# Side-chain preferences of a two-helix minibinder on a polyhydroxyalkanoate synthesis regulator

## Starting design and how it sits

The target was a polyhydroxyalkanoate synthesis regulator from a Bacteroidales bacterium, possibly one domain of the full protein. The binder was a 91-residue minibinder.

Target sequence: MNIKELVKKTYYMGLGAIASVQDKAEEIANQLIERGELKEKDKPEFIKELVEEGEKLKSNLDEKIQSAVDAAIKKLNIPTKDDIDELNKKIDAILNELNKEQ

Starting design: SSPRFSGLSRRERRELREDFEAVADVARTAKEALRENKREQLRIVDRKLGDDFSEDSVQEFKDSIADGYDGGEDNLDAYEDELEEIIDALR

Here is the predicted structure of the unmutated complex.
């Protein structure tokens, strides 16, 4: 794993937290129906409205994290190809040492 | 500097430190964005559901949403702590 892959890992960790909103919308609609607070006929529109709001929030988060990723890539030291290969080997060794101590 | 990185020159440690700092900035930004999105989603739930559903049902919904965001934030917290340990060891 190299620095660019660490940046991508961080990006996917942020996005992973949002992905559950759509699954939760259906679960919650079903709970409201069971309690008599939502009618079965109203379920599709209820889910649609929550999913639309969730997608707007996901798009906003994606834009913010992507901007941070772009800024981070500009800050990365850009040595020659040989320097990049050597640096990546050192980073991989460091990360392997950290992951061993679970 | 840590003995763990003693084979690196002062320049190599600085360059690695700067690279890990850039990754930590992404993690910090992702955490801040998750917190903002959590607040916005909980506000949307209050606006959309607060008058039409029982207070207990709305709170259970908010708790379920918050758990998802809190799990993501906890993962990024742990990751940021590991990055800071590496950064400190490279000083």
């Amino acid at each position: 794993m190299n620095i660019k892959e660490l940046v991508k890992k961080t990006y996917y960790m942020g996005l992973g937290a949002i992905a559950s909103v759509q699954d939760k919308a259906e679960e919650i609609a079903n709970q409201l129906i069971e309690r008599g607070e939502l009618k079965e006929k109203d379920k599709p529109e209820f889910i649609k409205e929550l999913v639309e709001e969730g997608e707007k929030l996901k798009s906003n988060l994606d834009e913010k994290i992507q901007s941070a990723v772009d800024a981070a890539i500009k800050k990365l030291n850009i040595p020659t190809k040989d320097d990049i290969d050597e640096l990546n080997k050192k980073i991989d060794a460091i990360l392997n040492e950290l992951n061993k101590e679970q | 500097s840590s003995p763990r990185f003693s084979g690196l020159s002062r320049r190599e440690r600085r360059e690695l430190r700067e690279d890990f700092e850039a990754v930590a900035d992404v993690a910090r930004t992702a955490k801040e964005a998750l917190r903002e999105n959590k607040r916005e989603q909980l506000r949307i739930v209050d606006r959309k559901l607060g008058d039409d559903f029982s207070e207990d049902s709305v709170q259970e919904f908010k708790d379920s949403i918050a758990d998802g965001y809190d799990g993501g934030e906890d993962n990024l917290d742990a990751y940021e702590d590991e990055l800071e340990e590496i950064i400190d060891a490279l000083r």

Helix 1 of the binder lay along a largely apolar face of the target. Binder Phe20, Val23 and Val26 met a patch that included target Ile3, Leu6 and Val69, while binder Asp19 hydrogen-bonded to target Asn77. Further along, binder Asn37, Glu40 and Gln41 gathered around target Leu57. The loop after helix 1 placed binder Phe53 against target Leu32 and Leu38. Helix 2 then brought Ser57 and Glu60 to target Arg35, Phe61 to target Ile28 and Leu50, and Tyr79 to target Thr10 and Met13.

Structures and outcomes alike were computed: a model scored each predicted interface, and nothing was measured. Whether any of these designs binds is unknown. Each variant was compared with the running best, which changed only when a variant surpassed it.

## Gly68 and the polar edges of both helices

The first variant was G68I, in helix 2. Gly68 made only marginal contact with target Ala17. The substitution underperformed in silico, and the starting design remained the running best. Ile68 could not be placed with confidence, perhaps because a bulky side chain had little room where glycine had sat.

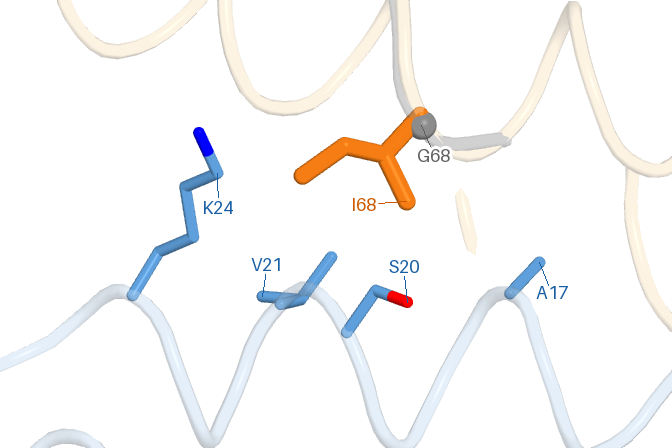
Close-up of G68I with target residues Ala17, Ser20, Val21 and Lys24; the old side chain is gray, the new one orange and the target blue. Each close-up shows one of several predicted models, with close polar atoms joined by dashes; the description keeps to bonds found in a majority of the models.

The next variant joined D19Y + L49I + E60D. Asp19 packed on target Ile3 and Leu76 and hydrogen-bonded to Asn77, Leu49 packed on target Phe46, and Glu60 formed a salt bridge with target Arg35. The trio was predicted to boost binding and became the running best. Tyr19 exchanged the Asn77 hydrogen bonds for one to the backbone of target Ile3 and packed on Ile3, Leu6, Leu76, Leu87 and Ile91. Ile49 and Asp60 kept the contacts of their predecessors. The added apolar contact of Tyr19 may have helped, but the three effects were not separated.

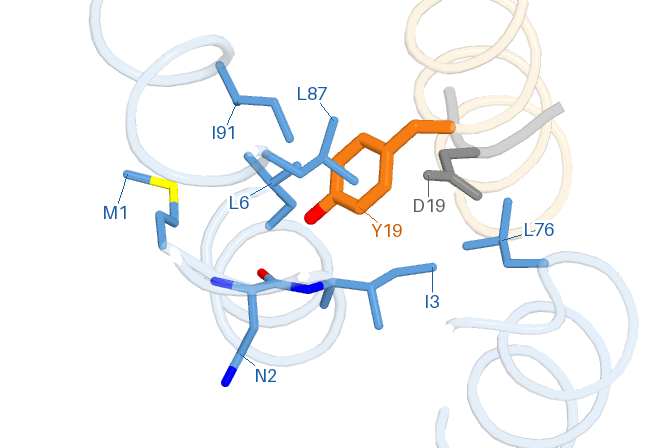
Close-up of D19Y with target residues Met1, Asn2, Ile3, Leu6, Leu76, Leu87 and Ile91.

E40K reversed a charge in helix 1, where Glu40 packed on target Leu57. This variant was disfavored by the calculation and was not carried forward. Lys40 had no reliably modelled position, so the contact with Leu57 was lost; why lysine fared worse there is not clear from the contacts.

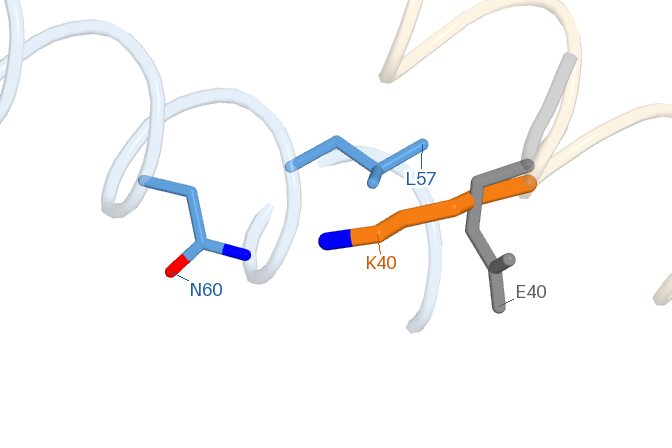
Close-up of E40K with target residues Leu57 and Asn60.

## Aromatic and aliphatic contacts along the helices

F20Y + F61I changed one aromatic residue in each helix. Phe20 packed on target Ile91 and Ile94, and Phe61 on target Ile28 and Leu50. Together they outperformed the running best in silico and replaced it. Tyr20 made only light contact with target Leu6, Ile91 and Leu95, whereas Ile61 packed on Ile28 and Leu32. The compact aliphatic side chain may have suited that apolar pair, although the variant did not show which substitution mattered.

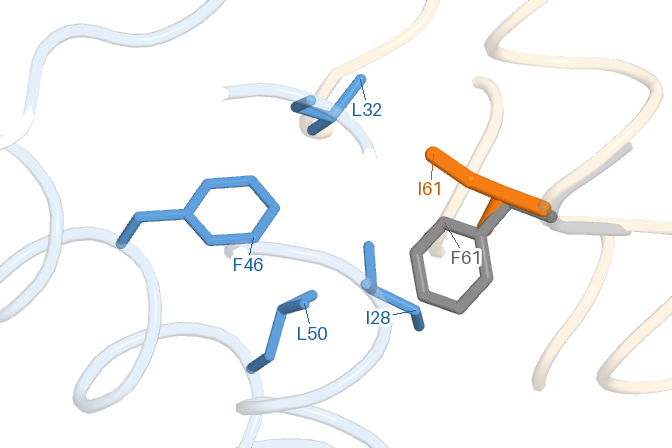
Close-up of F61I with target residues Ile28, Leu32, Phe46 and Leu50.

E36D shortened an acidic side chain in helix 1 that lay loosely beside target Lys64. It was predicted to be neutral, and the running best stayed in place. Asp36 kept the same light contact, as might be expected when the negative charge facing a lysine is preserved.

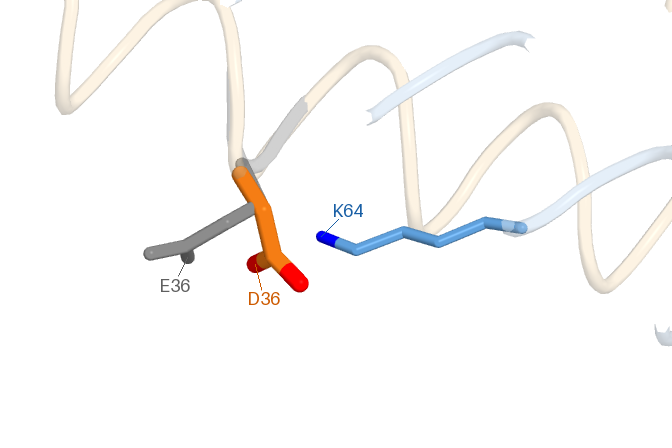
Close-up of E36D with target residue Lys64.

A33S + Y69F altered a helix 1 residue packed on target Lys64 and a helix 2 residue packed on target Ile18. The pair was predicted to diminish binding and was set aside. Ser33 held its contact with Lys64, while Phe69 moved its packing to target Val21. Phe69 also lacks tyrosine's hydroxyl, but the contacts do not establish whether that, or the change at position 33, lay behind the result.

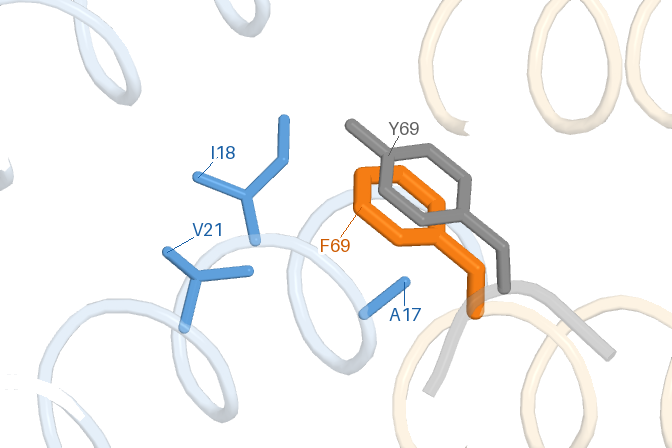
Close-up of Y69F with target residues Ala17, Ile18 and Val21.

I61V tested the new helix 2 isoleucine by itself, starting from its packing on target Ile28 and Leu32. The substitution was predicted to be deleterious, so Ile61 was retained. Val61 still packed on Ile28 but no longer on Leu32, probably because the shorter side chain offered less apolar surface.

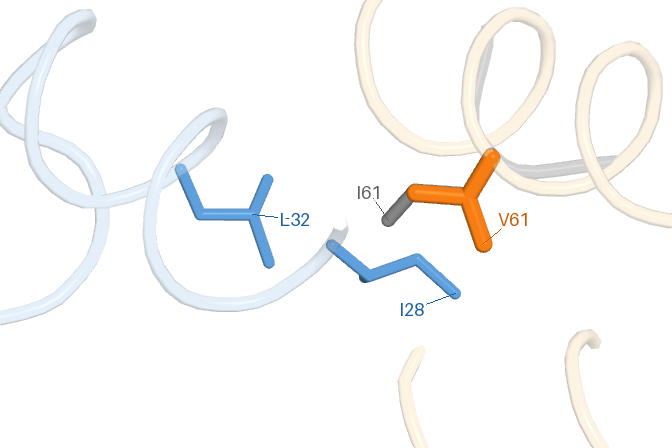
Close-up of I61V with target residues Ile28 and Leu32.

## The Leu57 stretch and the Arg35 corner

Q41G removed a whole side chain from helix 1, where Gln41 packed on target Leu57. This variant was favored by the calculation and became the running best. Gly41 made only slight contact with Leu57. The polar glutamine may have been a poor partner for that leucine, but the contact list shows a loss here and does not itself explain the gain.

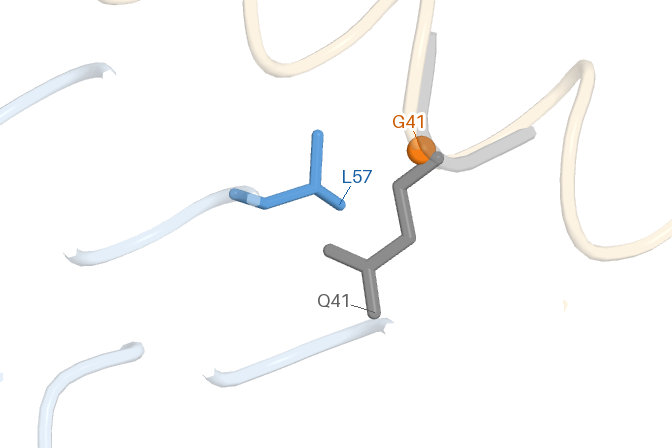
Close-up of Q41G with target residue Leu57.

Y20L + A30R + G68Y combined three positions. Tyr20 packed on target Ile91, Ala30 packed on target Ile65, and Gly68 lay lightly against target Ala17 and Ile18. The combination was predicted to be strongly deleterious, and none of it was kept. None of the three new side chains settled into a confident position. A large, charged arginine in place of alanine beside Ile65 is a plausible contributor, though the variant cannot apportion the loss.

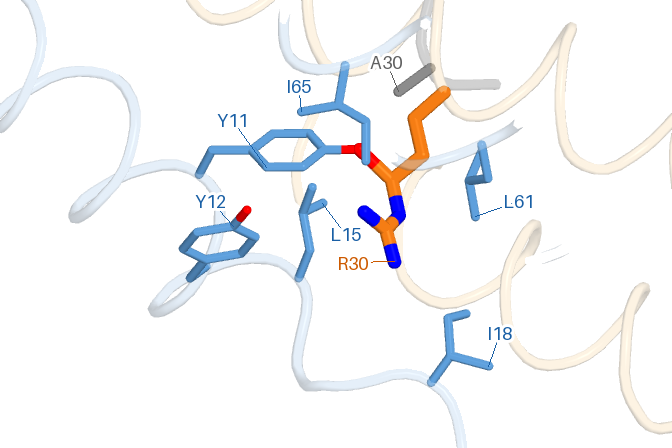
Close-up of A30R with target residues Tyr11, Tyr12, Leu15, Ile18, Leu61 and Ile65.

E18K + D56N + S57T followed. Glu18 lightly touched target Leu76, Asp56 lay near target Arg35, and Ser57 hydrogen-bonded to target Arg35 and Glu37. The trio underperformed in silico, leaving the running best unchanged. Thr57 preserved both hydrogen bonds and added packing on Glu37, Lys18 still touched Leu76 lightly, and Asn56 had no lasting contact. Losing the negative charge of Asp56 near Arg35 may have contributed, but the substitutions were not tested separately.

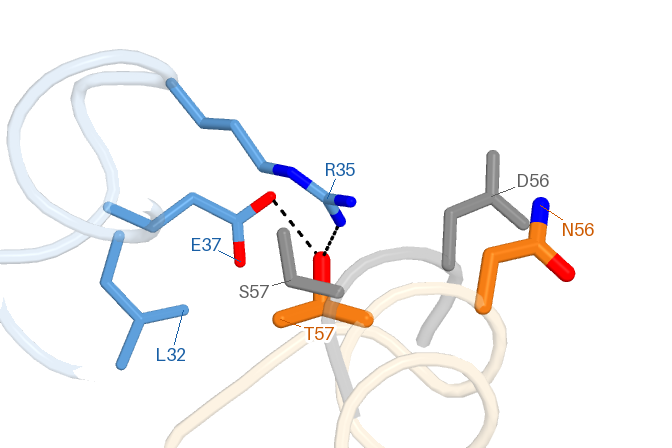
Close-up of S57T and D56N with target residues Leu32, Arg35 and Glu37.

## The N-terminal loop and the Ile3–Asn77 patch

R4N changed a residue in the binder's N-terminal loop that only grazed target Leu98. It was predicted to make no real difference and was not adopted. Asn4 had no stable target contact, which fits a position that contributed little to begin with.

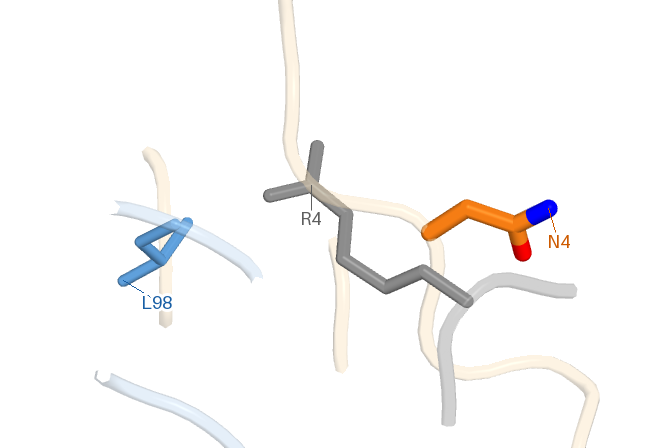
Close-up of R4N with target residue Leu98.

R4M + F53L + L76S returned to that loop and added two other sites. Arg4 again grazed target Leu98; Phe53 packed on target Leu32, Glu37, Leu38 and Phe46; Leu76 had no steady target contact in this design. The calculation disfavored the variant, and the running best held. Met4 packed on Leu98, but Leu53 reached only Leu32 and Glu37, and Ser76 remained without a steady contact. The smaller, non-aromatic leucine probably covered less of the apolar pocket, though its share of the loss was not isolated.

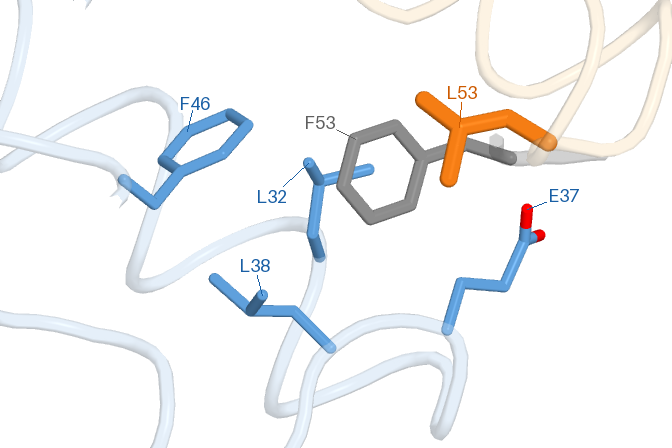
Close-up of F53L with target residues Leu32, Glu37, Leu38 and Phe46.

V23L enlarged a helix 1 side chain that packed on target Ile3 and Val7. The variant was predicted to be neutral and was not carried forward. Leu23 had no consistent target contact, yet binder Asp60 and Ile86 gained packing on target Arg35 and Leu95. Those gains may have offset the local loss.

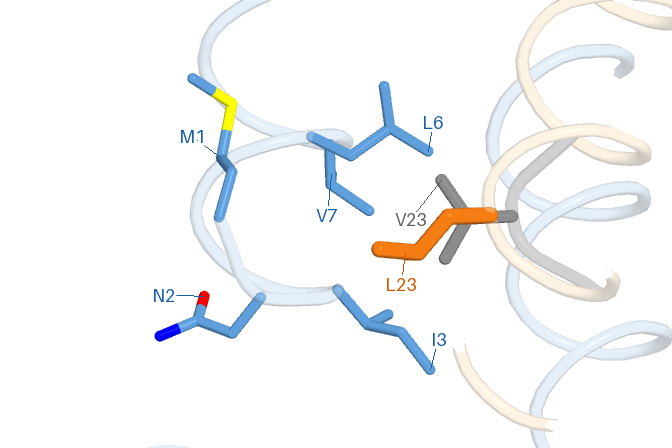
Close-up of V23L with target residues Met1, Asn2, Ile3, Leu6 and Val7.

Y19D restored the original residue at position 19 of helix 1. Tyr19 hydrogen-bonded to the backbone of target Ile3 and packed on Ile3, Leu76, Leu87 and Ile91. The substitution was predicted to be beneficial and set a new running best. Asp19 packed on Ile3, Leu76 and Asn77, with hydrogen bonds to both the side chain and backbone of Asn77; the backbone of binder Glu15 also regained its hydrogen bond to Asn77. A small, charged residue may suit polar Asn77 better than a large aromatic one. Tyrosine had first entered within a favored trio, so its own effect there remains uncertain.

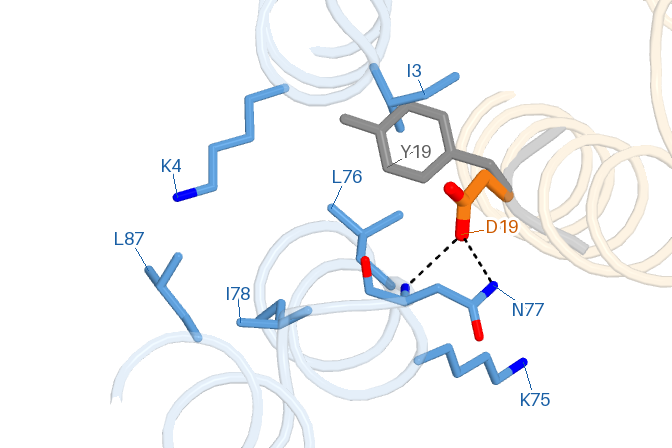
Close-up of Y19D with target residues Ile3, Lys4, Lys75, Leu76, Asn77, Ile78 and Leu87.

## Helix 2 and its neighbors across the groove

N75M placed a longer, apolar side chain in helix 2, where Asn75 lightly touched target Met13. It was predicted to leave binding about level, and Asn75 was kept. Met75 packed on Met13, a natural match between apolar side chains, but this extra contact brought no clear computed advantage.

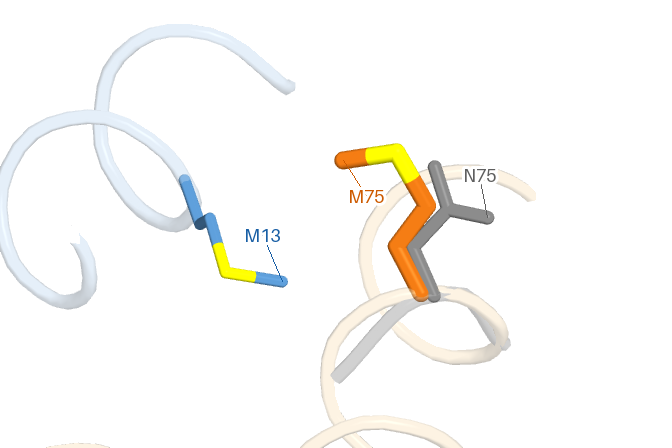
Close-up of N75M with target residue Met13.

Y20F + I61F put phenylalanine back at two positions. Tyr20 packed on target Ile3 and Leu6, and Ile61 on target Ile28 and Leu32. The pair was predicted to diminish binding and was not retained. Phe20 kept the same packing partners, while Phe61 exchanged Leu32 for Leu50. The larger aromatic ring may have fitted less well at position 61, but loss of the Tyr20 hydroxyl could also have counted.

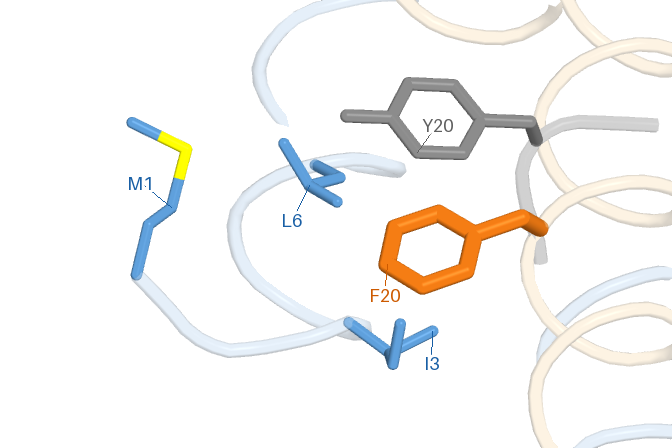
Close-up of Y20F with target residues Met1, Ile3 and Leu6.

L34R introduced a positive charge into helix 1, where Leu34 packed on target Ala17 and Leu61. Its prediction was neutral, and the running best was unaltered. Arg34 still packed on Leu61, added packing on target Gly14 and hydrogen-bonded to the backbone of that glycine. This polar contact may have compensated for the apolar contact lost at Ala17.

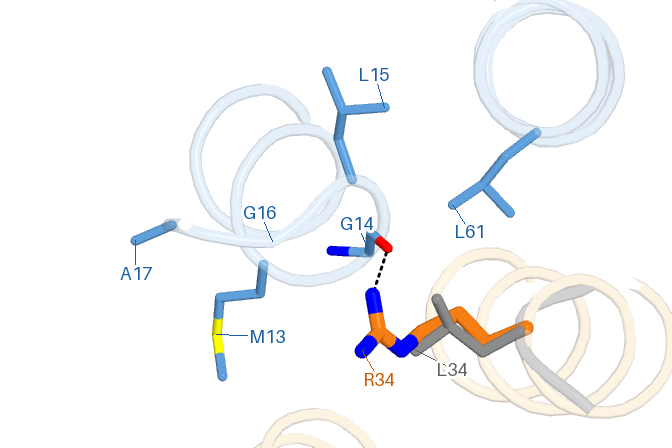
Close-up of L34R with target residues Met13, Gly14, Leu15, Gly16, Ala17 and Leu61.

D60Y replaced the helix 2 aspartate that formed a salt bridge with target Arg35. The variant underperformed in silico, so Asp60 stayed. Tyr60 packed on target Gln31 and Arg35, but without a negative charge it could not replace the salt bridge, which probably accounts for the decline.

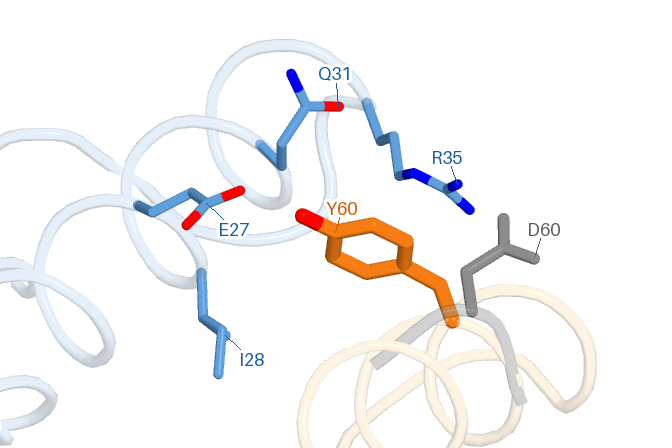
Close-up of D60Y with target residues Glu27, Ile28, Gln31 and Arg35.

S57K changed the helix 2 serine that hydrogen-bonded to target Arg35 and Glu37. The calculation strongly disfavored it, and Ser57 was kept. Lys57 had no dependable position and both hydrogen bonds were lost. Its positive charge was probably unwelcome beside Arg35.

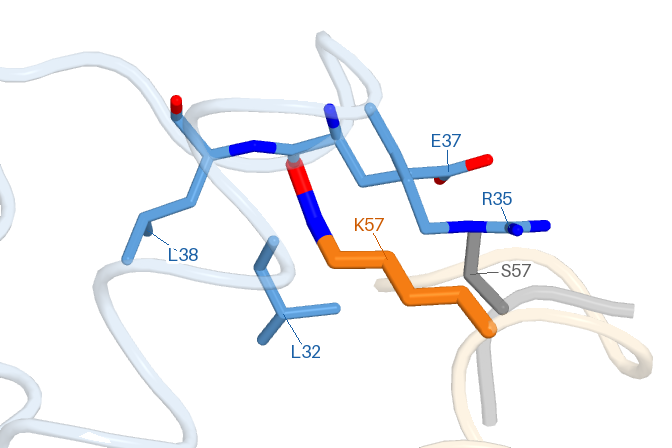
Close-up of S57K with target residues Leu32, Arg35, Glu37 and Leu38.

## The final design

The overall best was the design reached with Y19D. Relative to the start it carried F20Y, Q41G, L49I, E60D and F61I, with Asp19 restored, and its predicted binding was far better.

Final design: SSPRFSGLSRRERRELREDYEAVADVARTAKEALRENKREGLRIVDRKIGDDFSEDSVQDIKDSIADGYDGGEDNLDAYEDELEEIIDALR

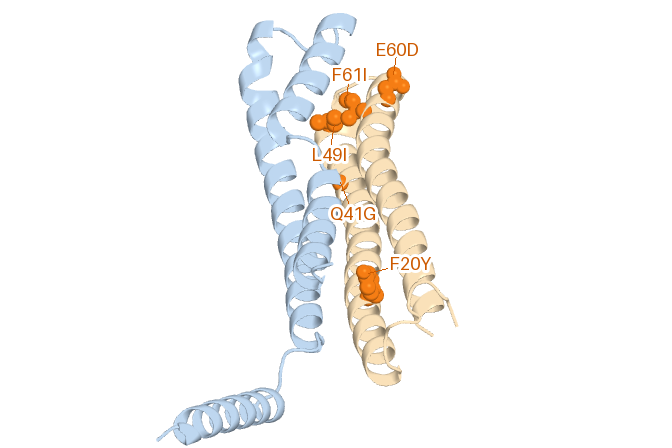
The whole final complex, with the target pale blue, the binder pale orange and the side chains that differ from the start shown as orange spheres.

## What this target wants from a binder

The predictions favor an acidic or small polar corner around target Arg35 and Glu37. Serine at binder position 57 and aspartate at 60 served this corner, whereas lysine at 57 and tyrosine at 60 each lowered the computed ranking when tested alone. Glutamate at 60 also formed the salt bridge, and its exchange for aspartate was never isolated.

At position 61, facing target Ile28 and Leu32, isoleucine was favored over valine in a direct test. Phenylalanine there was disfavored only in company with a change at position 20, so the preference for isoleucine over phenylalanine is less certain. Phenylalanine at 53 appears useful against the apolar pocket of Leu32, Leu38 and Phe46, again from a combined variant.

Near target Asn77, aspartate at position 19 was favored over tyrosine in the later background. Along helix 1, glutamate at 40 was preferred to lysine, and glycine at 41 to glutamine, though the contacts explain neither result fully. Glycine at 68 is best left small: isoleucine was disfavored alone, and tyrosine within a poor combination. That same combination advises caution about arginine at position 30.

Positions 4, 23, 34, 36 and 75 each tolerated a single substitution with little predicted change. They offer room for variation, but an added contact there should not be assumed to improve binding.